# Refining an antibody Fv against a PadR family regulator

The target is a PadR family transcriptional regulator from Bacillota: MNIQFKKGALEMIVLLIIKKEPQYGYSLVQNISKHMMIAEGTVYPLLRRLVKESCLTTYYEPSMEGPARKYYELTRVGNQRLQQLKSEWHEFVSIVKIFIEESECE

The starting Fv, with heavy (H:) and light (L:) chains each numbered sequentially: VH: EVQLVQSGAEVKKPGSSVKVSCKASGGTFKGLEVSWVRQAPGQGLEWMGAIFPRDGTANYAQKFQGRVTITADESTSTAYMELSSLRSEDTAVYYCARVDLDSLFLYYWGQGTLVTVSS VL: NFMLTQPHSVSESPGKTVTISCTRSSGSIGDDSVQWYQQRPGSAPTTVIYEHKLRASGVPDRFSGSIDSSSNSASLTISGLKTEDEADYYCQSDEDDFFIMVFGGGTKLTVL

Backbone model:
Amino acid sequence: MNIQFKKGALEMIVLLIIKKEPQYGYSLVQNISKHMMIAEGTVYPLLRRLVKESCLTTYYEPSMEGPARKYYELTRVGNQRLQQLKSEWHEFVSIVKIFIEESECE
Amino acid sequence: EVQLVQSGAEVKKPGSSVKVSCKASGGTFKGLEVSWVRQAPGQGLEWMGAIFPRDGTANYAQKFQGRVTITADESTSTAYMELSSLRSEDTAVYYCARVDLDSLFLYYWGQGTLVTVSS
Amino acid sequence: NFMLTQPHSVSESPGKTVTISCTRSSGSIGDDSVQWYQQRPGSAPTTVIYEHKLRASGVPDRFSGSIDSSSNSASLTISGLKTEDEADYYCQSDEDDFFIMVFGGGTKLTVL
């Protein structure tokens, strides 16, 4: 998959996964990786930005022998962002589809 | 119990290179993100760089860019730090530590490897 | 890109409370995680505090961490000070998007 397509959809994909259930960073990367190649160096900075923008909140689950596991959870602001992203994505896809179909017709 | 065991002390001449190893034992090396930190005698901690094996990349502090190479071998659960063009100022204890990616902090420190650069 | 400034040394009597500061030169202290490490003479560092205020496993609750946005600083506070707390303490934070770590200069704590 082209890198520009990945970047354009990644924030929405992350929010969709977290909306289904809270994720820790490793689990999120694994879930995305089932469907596309993705770098930890791309996902973790995005998570940090979404927390800074109040789209995600975090909570910790204790660990017996390591740092507490940091979970990301969708906020009301994050859900509003997600709904806007979904709408914009549907519109963009519809526009691109028009031009693809025009090129296949004379 | 996770332990990071580093290679033994080394004495090097100026202009040479050193390669320090850091092996995880007693646990898994999954998410083999390892950072390297050095400490010259009587001085503070200085971050050198880290390896992110899933991404196939390493990040380096600007001071060491071009002289340091950090690698990992997942099959042996071992990370390596190689420092070239050694100078007397590179005399230090070199530590490896495991990186937590969510908070970018160091957890589970190795015991340290003394590298002495003298003629 | 940024520096973390700590006092060179602090001292206090057993049973008292000490606070070690860590001031960030640029960017907001609250935007990136701040960690604290303890290093006793001849030993490797150990993690005391991560994520500003979370204690690492086995760290007594008399150790606490905090941040202050108005002074752009983090603090490590040790109450009920014990002689075994005598060590060097380092704060650490990171660059936003680059996995680049920055250490403070370190603070020598003396328990008199």
């Amino acid at each position: 998959m082209n890198i520009q397509f990945k970047k354009g959809a990644l924030e929405m994909i992350v929010l969709l996964i977290i909306k289904k259930e809270p994720q820790y960073g490793y689990s999120l990367v694994q879930n995305i990786s089932k469907h596309m190649m993705i770098a930890e160096g791309t996902v973790y900075p995005l998570l940090r930005r979404l927390v800074k923008e109040s789209c995600l909140t975090t909570y910790y689950e204790p660990s017996m022998e390591g740092p507490a596991r940091k979970y990301y959870e969708l906020t009301r602001v994050g859900n509003q962002r997600l709904q806007q992203l979904k709408s914009e994505w549907h519109e963009f896809v519809s526009i691109v589809k028009i031009f693809i179909e025009e090129s296949e017709c004379e | 119990e996770v332990q990071l065991v580093q290679s033994g002390a080394e004495v090097k001449k100026p202009g040479s290179s050193v390669k320090v190893s850091c092996k995880a034992s007693g646990g898994t090396f999954k998410g083999l993100e390892v950072s390297w930190v050095r400490q010259a005698p009587g001085q503070g901690l200085e971050w050198m760089g880290a390896i992110f094996p899933r991404d196939g990349t390493a990040n380096y502090a600007q001071k060491f860019q071009g002289r340091v190479t950090i690698t990992a071998d997942e099959s042996t659960s071992t990370a390596y730090m190689e420092l070239s063009s050694l100078r007397s100022e590179d005399t230090a204890v070199y530590y490896c530590a495991r990186v937590d990616l969510d908070s970018l902090f160091l957890y589970y420190w190795g015991q340290g490897t003394l590298v002495t650069v003298s003629s | 890109n940024f520096m973390l400034t700590q006092p060179h040394s602090v001292s206090e009597s057993p049973g008292k409370t000490v606070t070690i500061s860590c001031t960030r030169s640029s960017g907001s202290i609250g935007d990136d995680s701040v960690q604290w490490y303890q290093q006793r003479p001849g030993s490797a560092p150990t993690t005391v505090i991560y994520e500003h205020k979370l204690r690492a496993s086995g760290v007594p609750d008399r150790f606490s961490g905090s941040i202050d946005s108005s002074s752009n600083s983090a603090s490590l506070t040790i109450s009920g000070l014990k002689t075994e707390d005598e060590a060097d303490y380092y704060c650490q934070s990171d660059e936003d998007d680059f996995f680049i770590m920055v250490f403070g200069g370190g603070t020598k704590l003396t328990v008199l």

Nobody has measured binding here, so every structure and outcome below is a computed prediction.

## Round 1

Problem: H:D55 hydrogen-bonds to the backbone of target E40 and G41 (target residues carry no prefix), and L:F99 rests against G41. What does H:D55→R + L:F99→Y do?

Solution: Predicted affinity is far lower, and the starting design remains the baseline. No reliable binding arrangement emerges. Arginine may complement the charge of E40, but it cannot accept hydrogen bonds as aspartate does. The tyrosine could also be responsible.

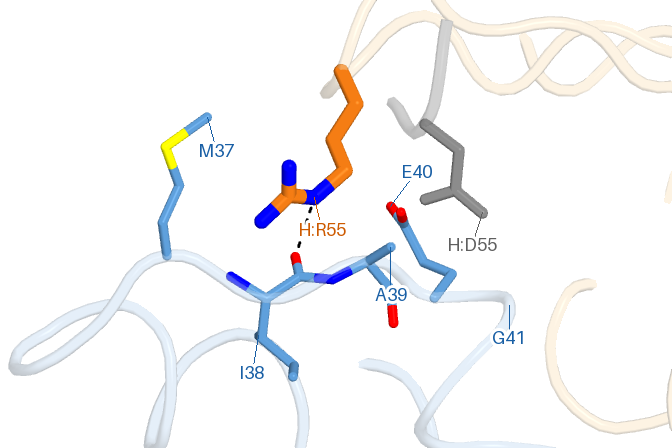
H:D55→R near target A39, E40 and G41, with the old side chain gray, the new one orange and target residues blue. Here and below, any dashes link polar atoms that lie close in one sampled model; the discussion ignores those that don't recur across predictions.

## Round 2

Problem: L:E95 only grazes R48. What follows from removing its charge with L:E95→Q?

Solution: Predicted affinity is essentially unchanged, and the baseline stays. Glutamine finds no lasting contact, suggesting that this peripheral charge contributes little.

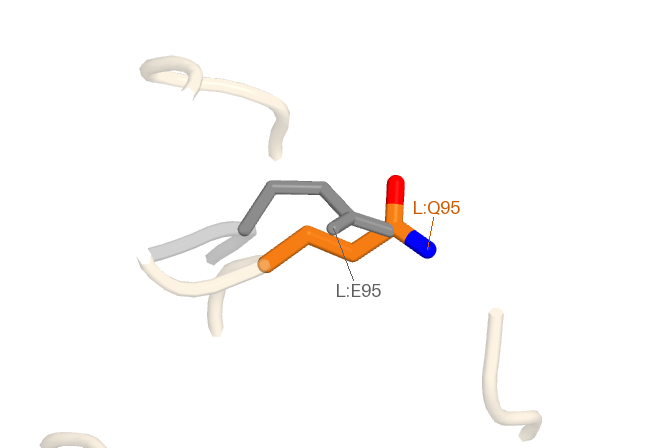
L:E95→Q, with no target residue near enough to draw.

## Round 3

Problem: H:Y107 lies against G66 and P67, and L:L54 against Y60. How does H:Y107→T + L:L54→F fare?

Solution: The calculation disfavors the pair, which is dropped. The variant's placement is uncertain. Threonine may be too short to cover the target loop, or phenylalanine too bulky beside Y60.

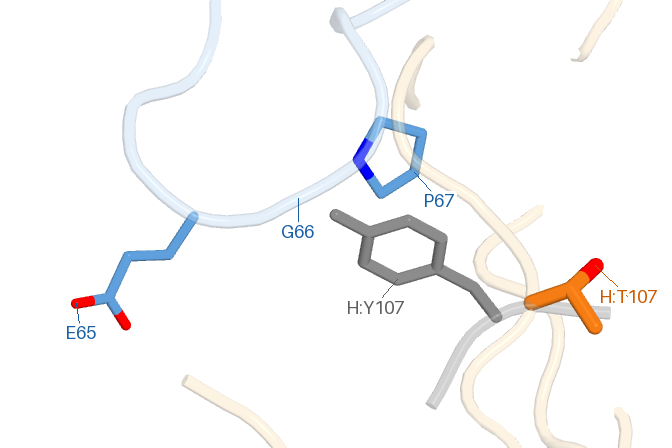
H:Y107→T, overlaid on the earlier pose beside target E65, G66 and P67.

## Round 4

Problem: H:D55 holds the backbone of E40 and G41, while L:E51 hydrogen-bonds to Y60 and forms a salt bridge with K70. What about H:D55→E + L:E51→Q?

Solution: These replacements are expected to reduce affinity sharply and are discarded. Without a dependable pose, the cause stays open: glutamate may overshoot the backbone, while glutamine gives up the charge facing K70.

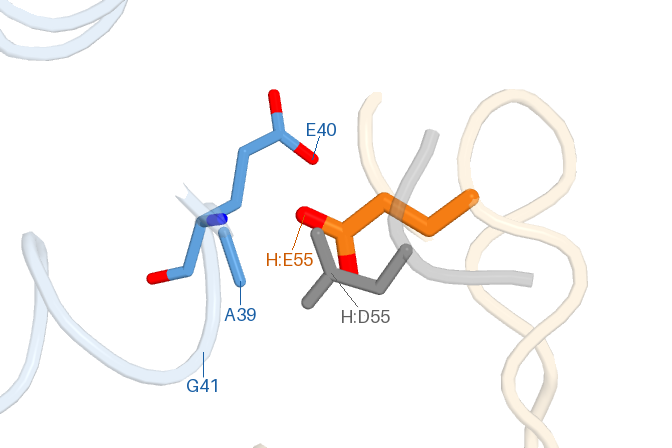
H:D55→E, overlaid on the earlier pose beside target A39, E40 and G41.

## Round 5

Problem: Neither H:F29 nor H:G31 touches the target consistently. What happens with H:F29→E + H:G31→P?

Solution: Predicted affinity is higher, making this the baseline. Both new residues meet Y26, H:E29 adding a backbone hydrogen bond, and H:D100 now reaches P67. Proline may stiffen the first heavy-chain loop in a useful shape, though neither replacement is tested alone.

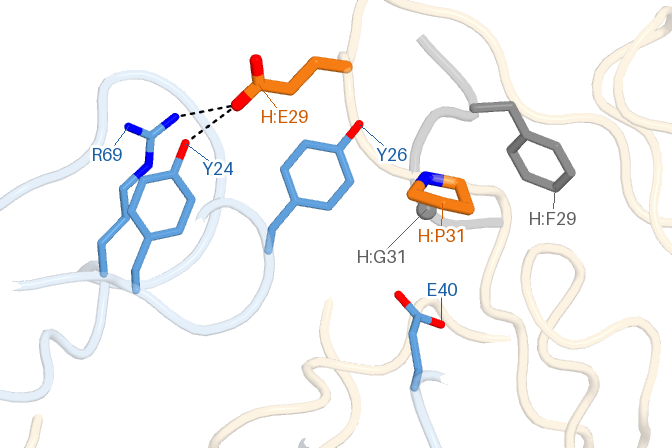
H:F29→E + H:G31→P near target Y24, Y26 and R69, with the old binder overlaid on the new pose.

## Round 6

Problem: H:R54 contacts V29 and E40 and hydrogen-bonds to Q30 and S33, while H:L104 brushes R48. What does shortening both with H:R54→N + H:L104→G do?

Solution: The predicted effect is neutral, so the baseline stands. H:N54 retains only E40, H:G104 still brushes R48, and H:D100 leaves P67. The arginine's hydrogen bonds appear dispensable in this combination.

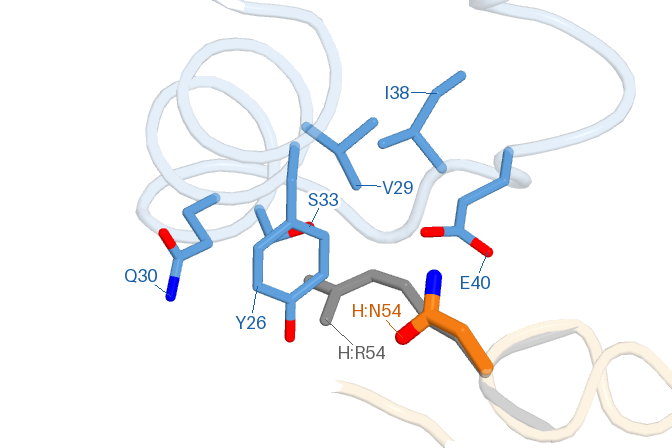
H:R54→N among target V29, Q30, S33 and E40.

## Round 7

Problem: H:R54 bonds to Q30 and S33, H:F105 touches P67, and H:Y107 covers G66 and P67. What would you expect from H:R54→Y + H:F105→H + H:Y107→F?

Solution: Predicted affinity is lower, and nothing is kept. H:Y54 spreads over Y26, V29, S33 and E40 without hydrogen bonds. H:H105 and H:F107 keep P67, but G66 loses both H:F107 and H:Y108, and H:D55 loses its E40 contact and G41 bond. Losing polar anchors may outweigh the added aromatic contact.

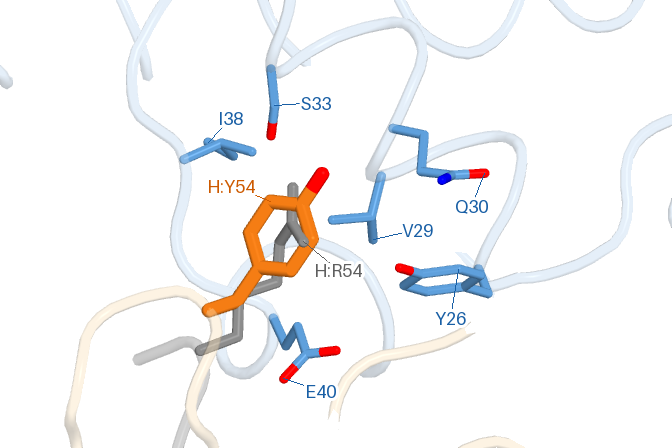
H:R54→Y among target Y26, V29, S33 and E40.

## Round 8

Problem: H:K30 skims Y26, and L:F98 sits against G41, Y44 and P45. How does H:K30→G + L:F98→L compare?

Solution: The calculation shows no clear preference, and the baseline holds. H:G30 still skims Y26, but L:L98 disengages, H:E29 loses its backbone bond to Y26, and H:D100 leaves P67. The contacts do not explain why this costs so little.

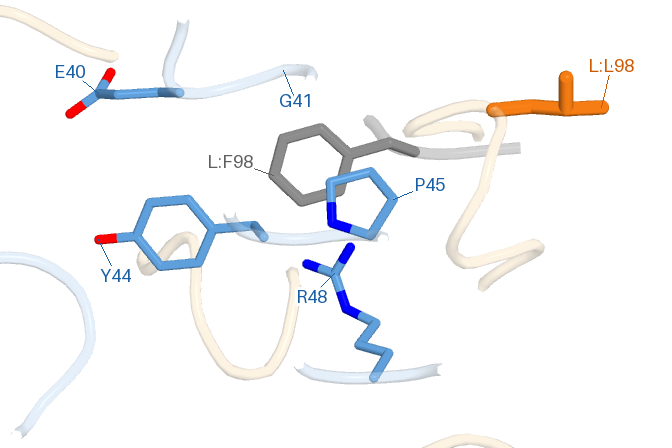
L:F98→L beside target G41, Y44 and P45.

## Round 9

Problem: H:R54 bonds to Q30 and S33, while H:D102 nestles among Y44, K70 and Y72, hydrogen-bonding to Y72. What comes of H:R54→Y + H:D102→N?

Solution: The pair is strongly disfavored by the calculation and set aside. No trustworthy complex results. Negative charge beside K70 may matter, although H:Y54, also present in round 7, could share the blame.

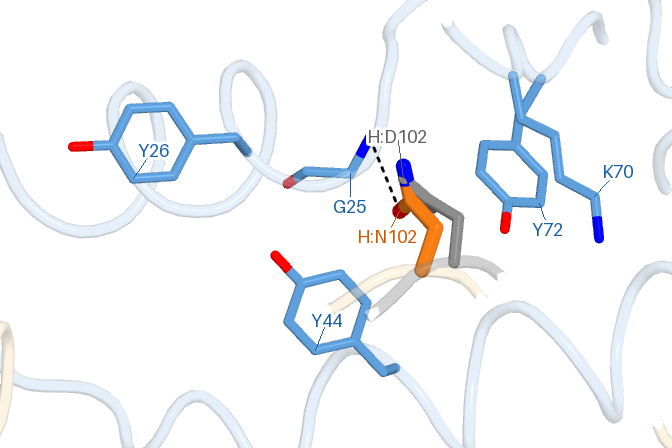
H:D102→N among target Y44, K70 and Y72.

## Round 10

Problem: H:L101 touches E40 and Y44 and makes a backbone hydrogen bond to R48. H:L104 grazes R48, and L:L54 meets Y60. What does H:L101→I + H:L104→D + L:L54→N bring?

Solution: The predicted effect is strongly negative, so the leucines stay. The binder cannot be placed with confidence. Altered branching against Y44, or polar groups replacing hydrophobic ones, might spoil the fit.

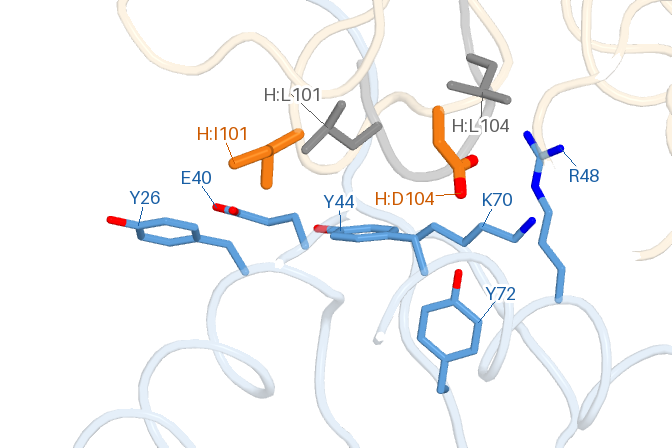
H:L101→I + H:L104→D near target E40, Y44 and R48.

## Round 11

Problem: H:D100 leans on P67. How does the hydrophobic replacement H:D100→L fare?

Solution: It is expected to reduce affinity, and aspartate stays. Leucine still touches P67, but H:D102 trades Y72 for a hydrogen bond to the G25 backbone, and H:Y108 leaves G66. Aspartate probably helps position the surrounding loop.

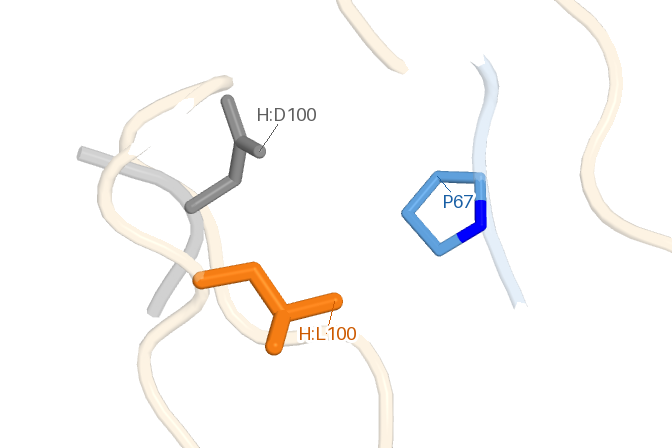
H:D100→L beside target P67.

## Round 12

Problem: H:L104 makes only glancing contact with R48. What does H:L104→M change?

Solution: The calculation favors methionine, which joins the baseline. Its own contact remains marginal, but L:D32 regains a salt bridge with R48 seen in the starting design. The flexible, unbranched side chain may help its neighbors settle.

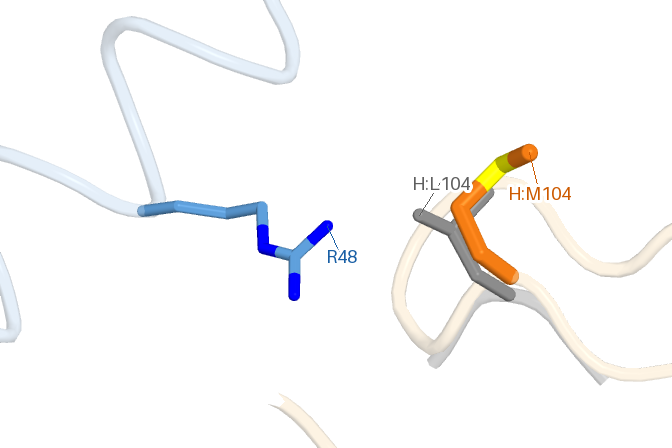
H:L104→M beside target R48.

## Round 13

Problem: H:K30 now rests on Y26 and H:D100 on P67, while L:F98 has no stable contact. What results from H:K30→G + H:D100→L + L:F98→L?

Solution: Predicted affinity is much lower, and the baseline stays. H:L100 keeps P67 and L:L98 remains free, but H:G30 scarcely reaches Y26. H:R54 loses its Q30 bond, and H:D55 no longer lies against A39 and E40. Round 11 makes H:L100 a likely contributor.

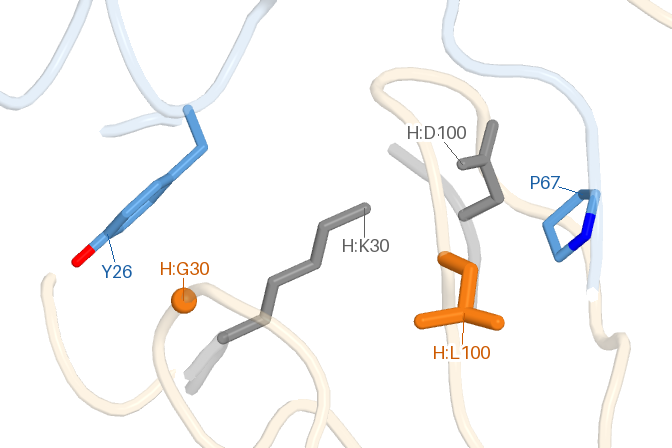
H:D100→L + H:K30→G with target Y26 and P67.

## Round 14

Problem: H:K30 touches Y26, L:G30 has no regular partner, and L:D32 forms a salt bridge with R48. What about H:K30→G + L:G30→R + L:D32→N?

Solution: The predicted effect is positive, and all three enter the baseline. H:G30 and L:N32 merely graze Y26 and R48, respectively, and L:R30 finds no lasting partner. However, H:E29 gains contact and a hydrogen bond with Y24, and L:E95 a backbone bond to R48. The benefit seems indirect and cannot be assigned to one replacement.

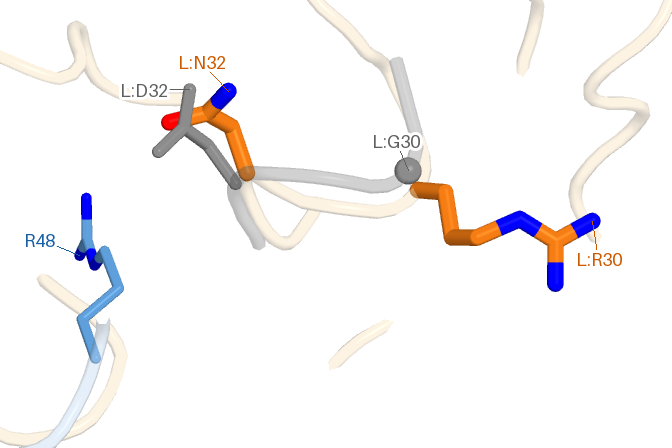
L:D32→N + L:G30→R with target R48.

## Round 15

Problem: L:E51 engages Y60 and K70, and L:F98 now touches G41 and P45. What follows from L:E51→Q + L:F98→L?

Solution: Lower predicted affinity leaves the baseline in place. L:Q51 keeps Y60 but loses the K70 salt bridge, L:L98 disengages, and R48 hydrogen-bonds to L:N32 instead of L:E95. Since round 8 tolerates L:L98, the missing charge is the likelier cause.

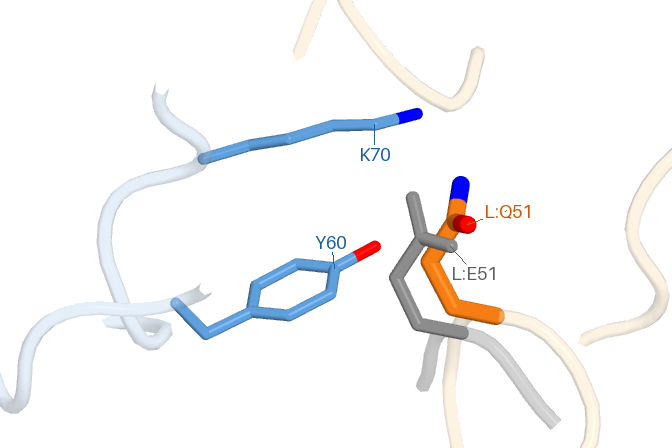
L:E51→Q beside target Y60 and K70.

## Round 16

Problem: L:H52 makes no persistent target contact. What does L:H52→Y do?

Solution: Predicted affinity stays about level, and histidine is retained. Tyrosine finds no partner either, presumably because the position is too far from the target.

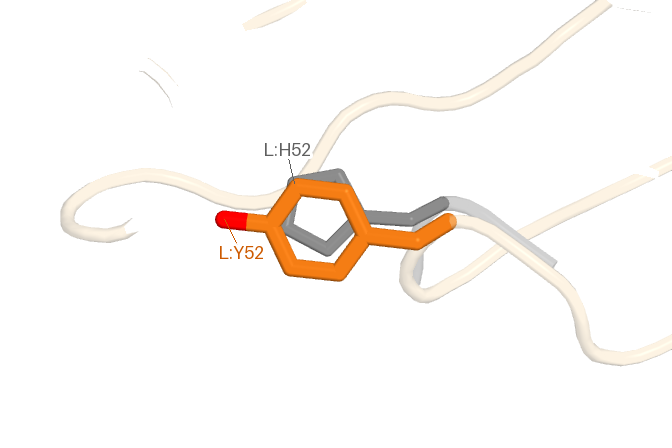
L:H52→Y, with no target residue within drawing range.

## Round 17

Problem: H:E29 lies against Y24 and Y26, hydrogen-bonds to Y24 and pairs with R69, while L:F98 touches G41 and P45. How does H:E29→D + L:F98→L fare?

Solution: The calculation disfavors it, and neither replacement is kept. H:D29 preserves the R69 salt bridge but loses the tyrosines, L:L98 disengages, and L:E95 loses its R48 bond. Glutamate's extra reach probably matters, though L:L98 may contribute.

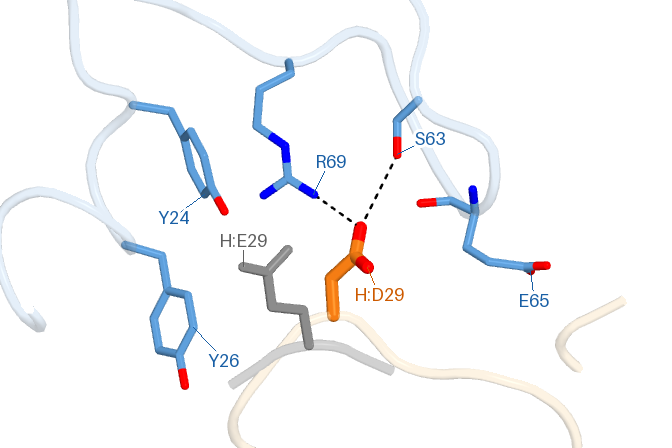
H:E29→D near target Y24, Y26 and R69.

## Round 18

Problem: L:D94 forms a salt bridge with R48. What happens with L:D94→Y?

Solution: Tyrosine is expected to enhance affinity and enters the baseline. Its ring lies against R48, which gains backbone hydrogen bonds with H:L101 and H:D102 while losing that with L:E95. L:D96 reaches P45, and L:Y50 leaves P67. A cation–π interaction may steer the arginine toward the heavy chain.

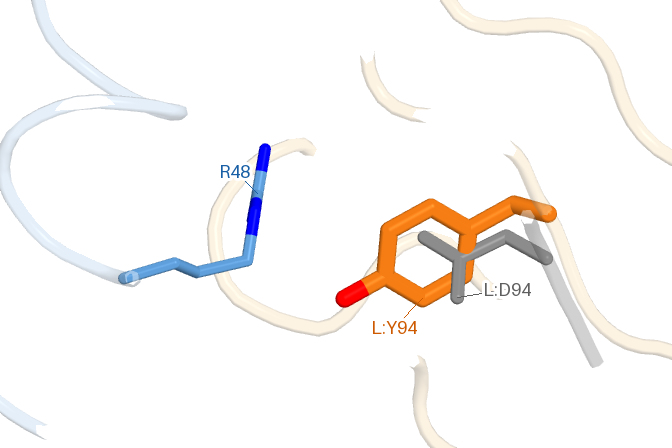
L:D94→Y beside target R48.

## What the target wants

The round 18 design is the best overall, with far higher predicted affinity than the start. It carries H:F29→E + H:K30→G + H:G31→P + H:L104→M + L:G30→R + L:D32→N + L:D94→Y.

Its sequence is: VH: EVQLVQSGAEVKKPGSSVKVSCKASGGTEGPLEVSWVRQAPGQGLEWMGAIFPRDGTANYAQKFQGRVTITADESTSTAYMELSSLRSEDTAVYYCARVDLDSMFLYYWGQGTLVTVSS VL: NFMLTQPHSVSESPGKTVTISCTRSSGSIRDNSVQWYQQRPGSAPTTVIYEHKLRASGVPDRFSGSIDSSSNSASLTISGLKTEDEADYYCQSYEDDFFIMVFGGGTKLTVL

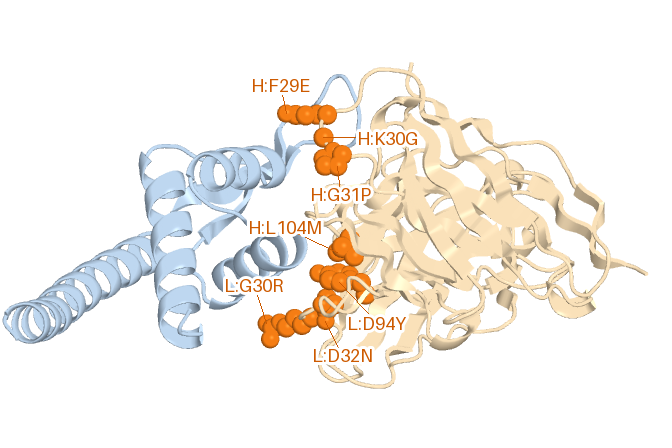
The whole final complex, with the target pale blue, the binder pale orange and side chains that differ from the start as orange spheres.

The predictions favor well-placed acids: H:E29 spanning Y24, Y26 and R69, H:D55 at the backbone of E40 and G41, and H:D102 and L:E51 beside K70. They also favor nonpolar or aromatic surfaces, with H:P31 on Y26, H:L101 and L:F99 on Y44, H:F105 and H:Y107 on P67, and L:L54 on Y60. These preferences are inferred from contacts and combined replacements.

Single replacements give firmer evidence: the calculation prefers tyrosine at L:94 and methionine at H:104, both near R48, and aspartate over leucine at H:100. Not every salt bridge needs preserving, since favored designs give up those from L:D32 and L:D94 to R48.

The predictions discourage combinations that lengthen H:D55, shorten H:E29, neutralize the acids around K70, or strip the ring from H:Y107.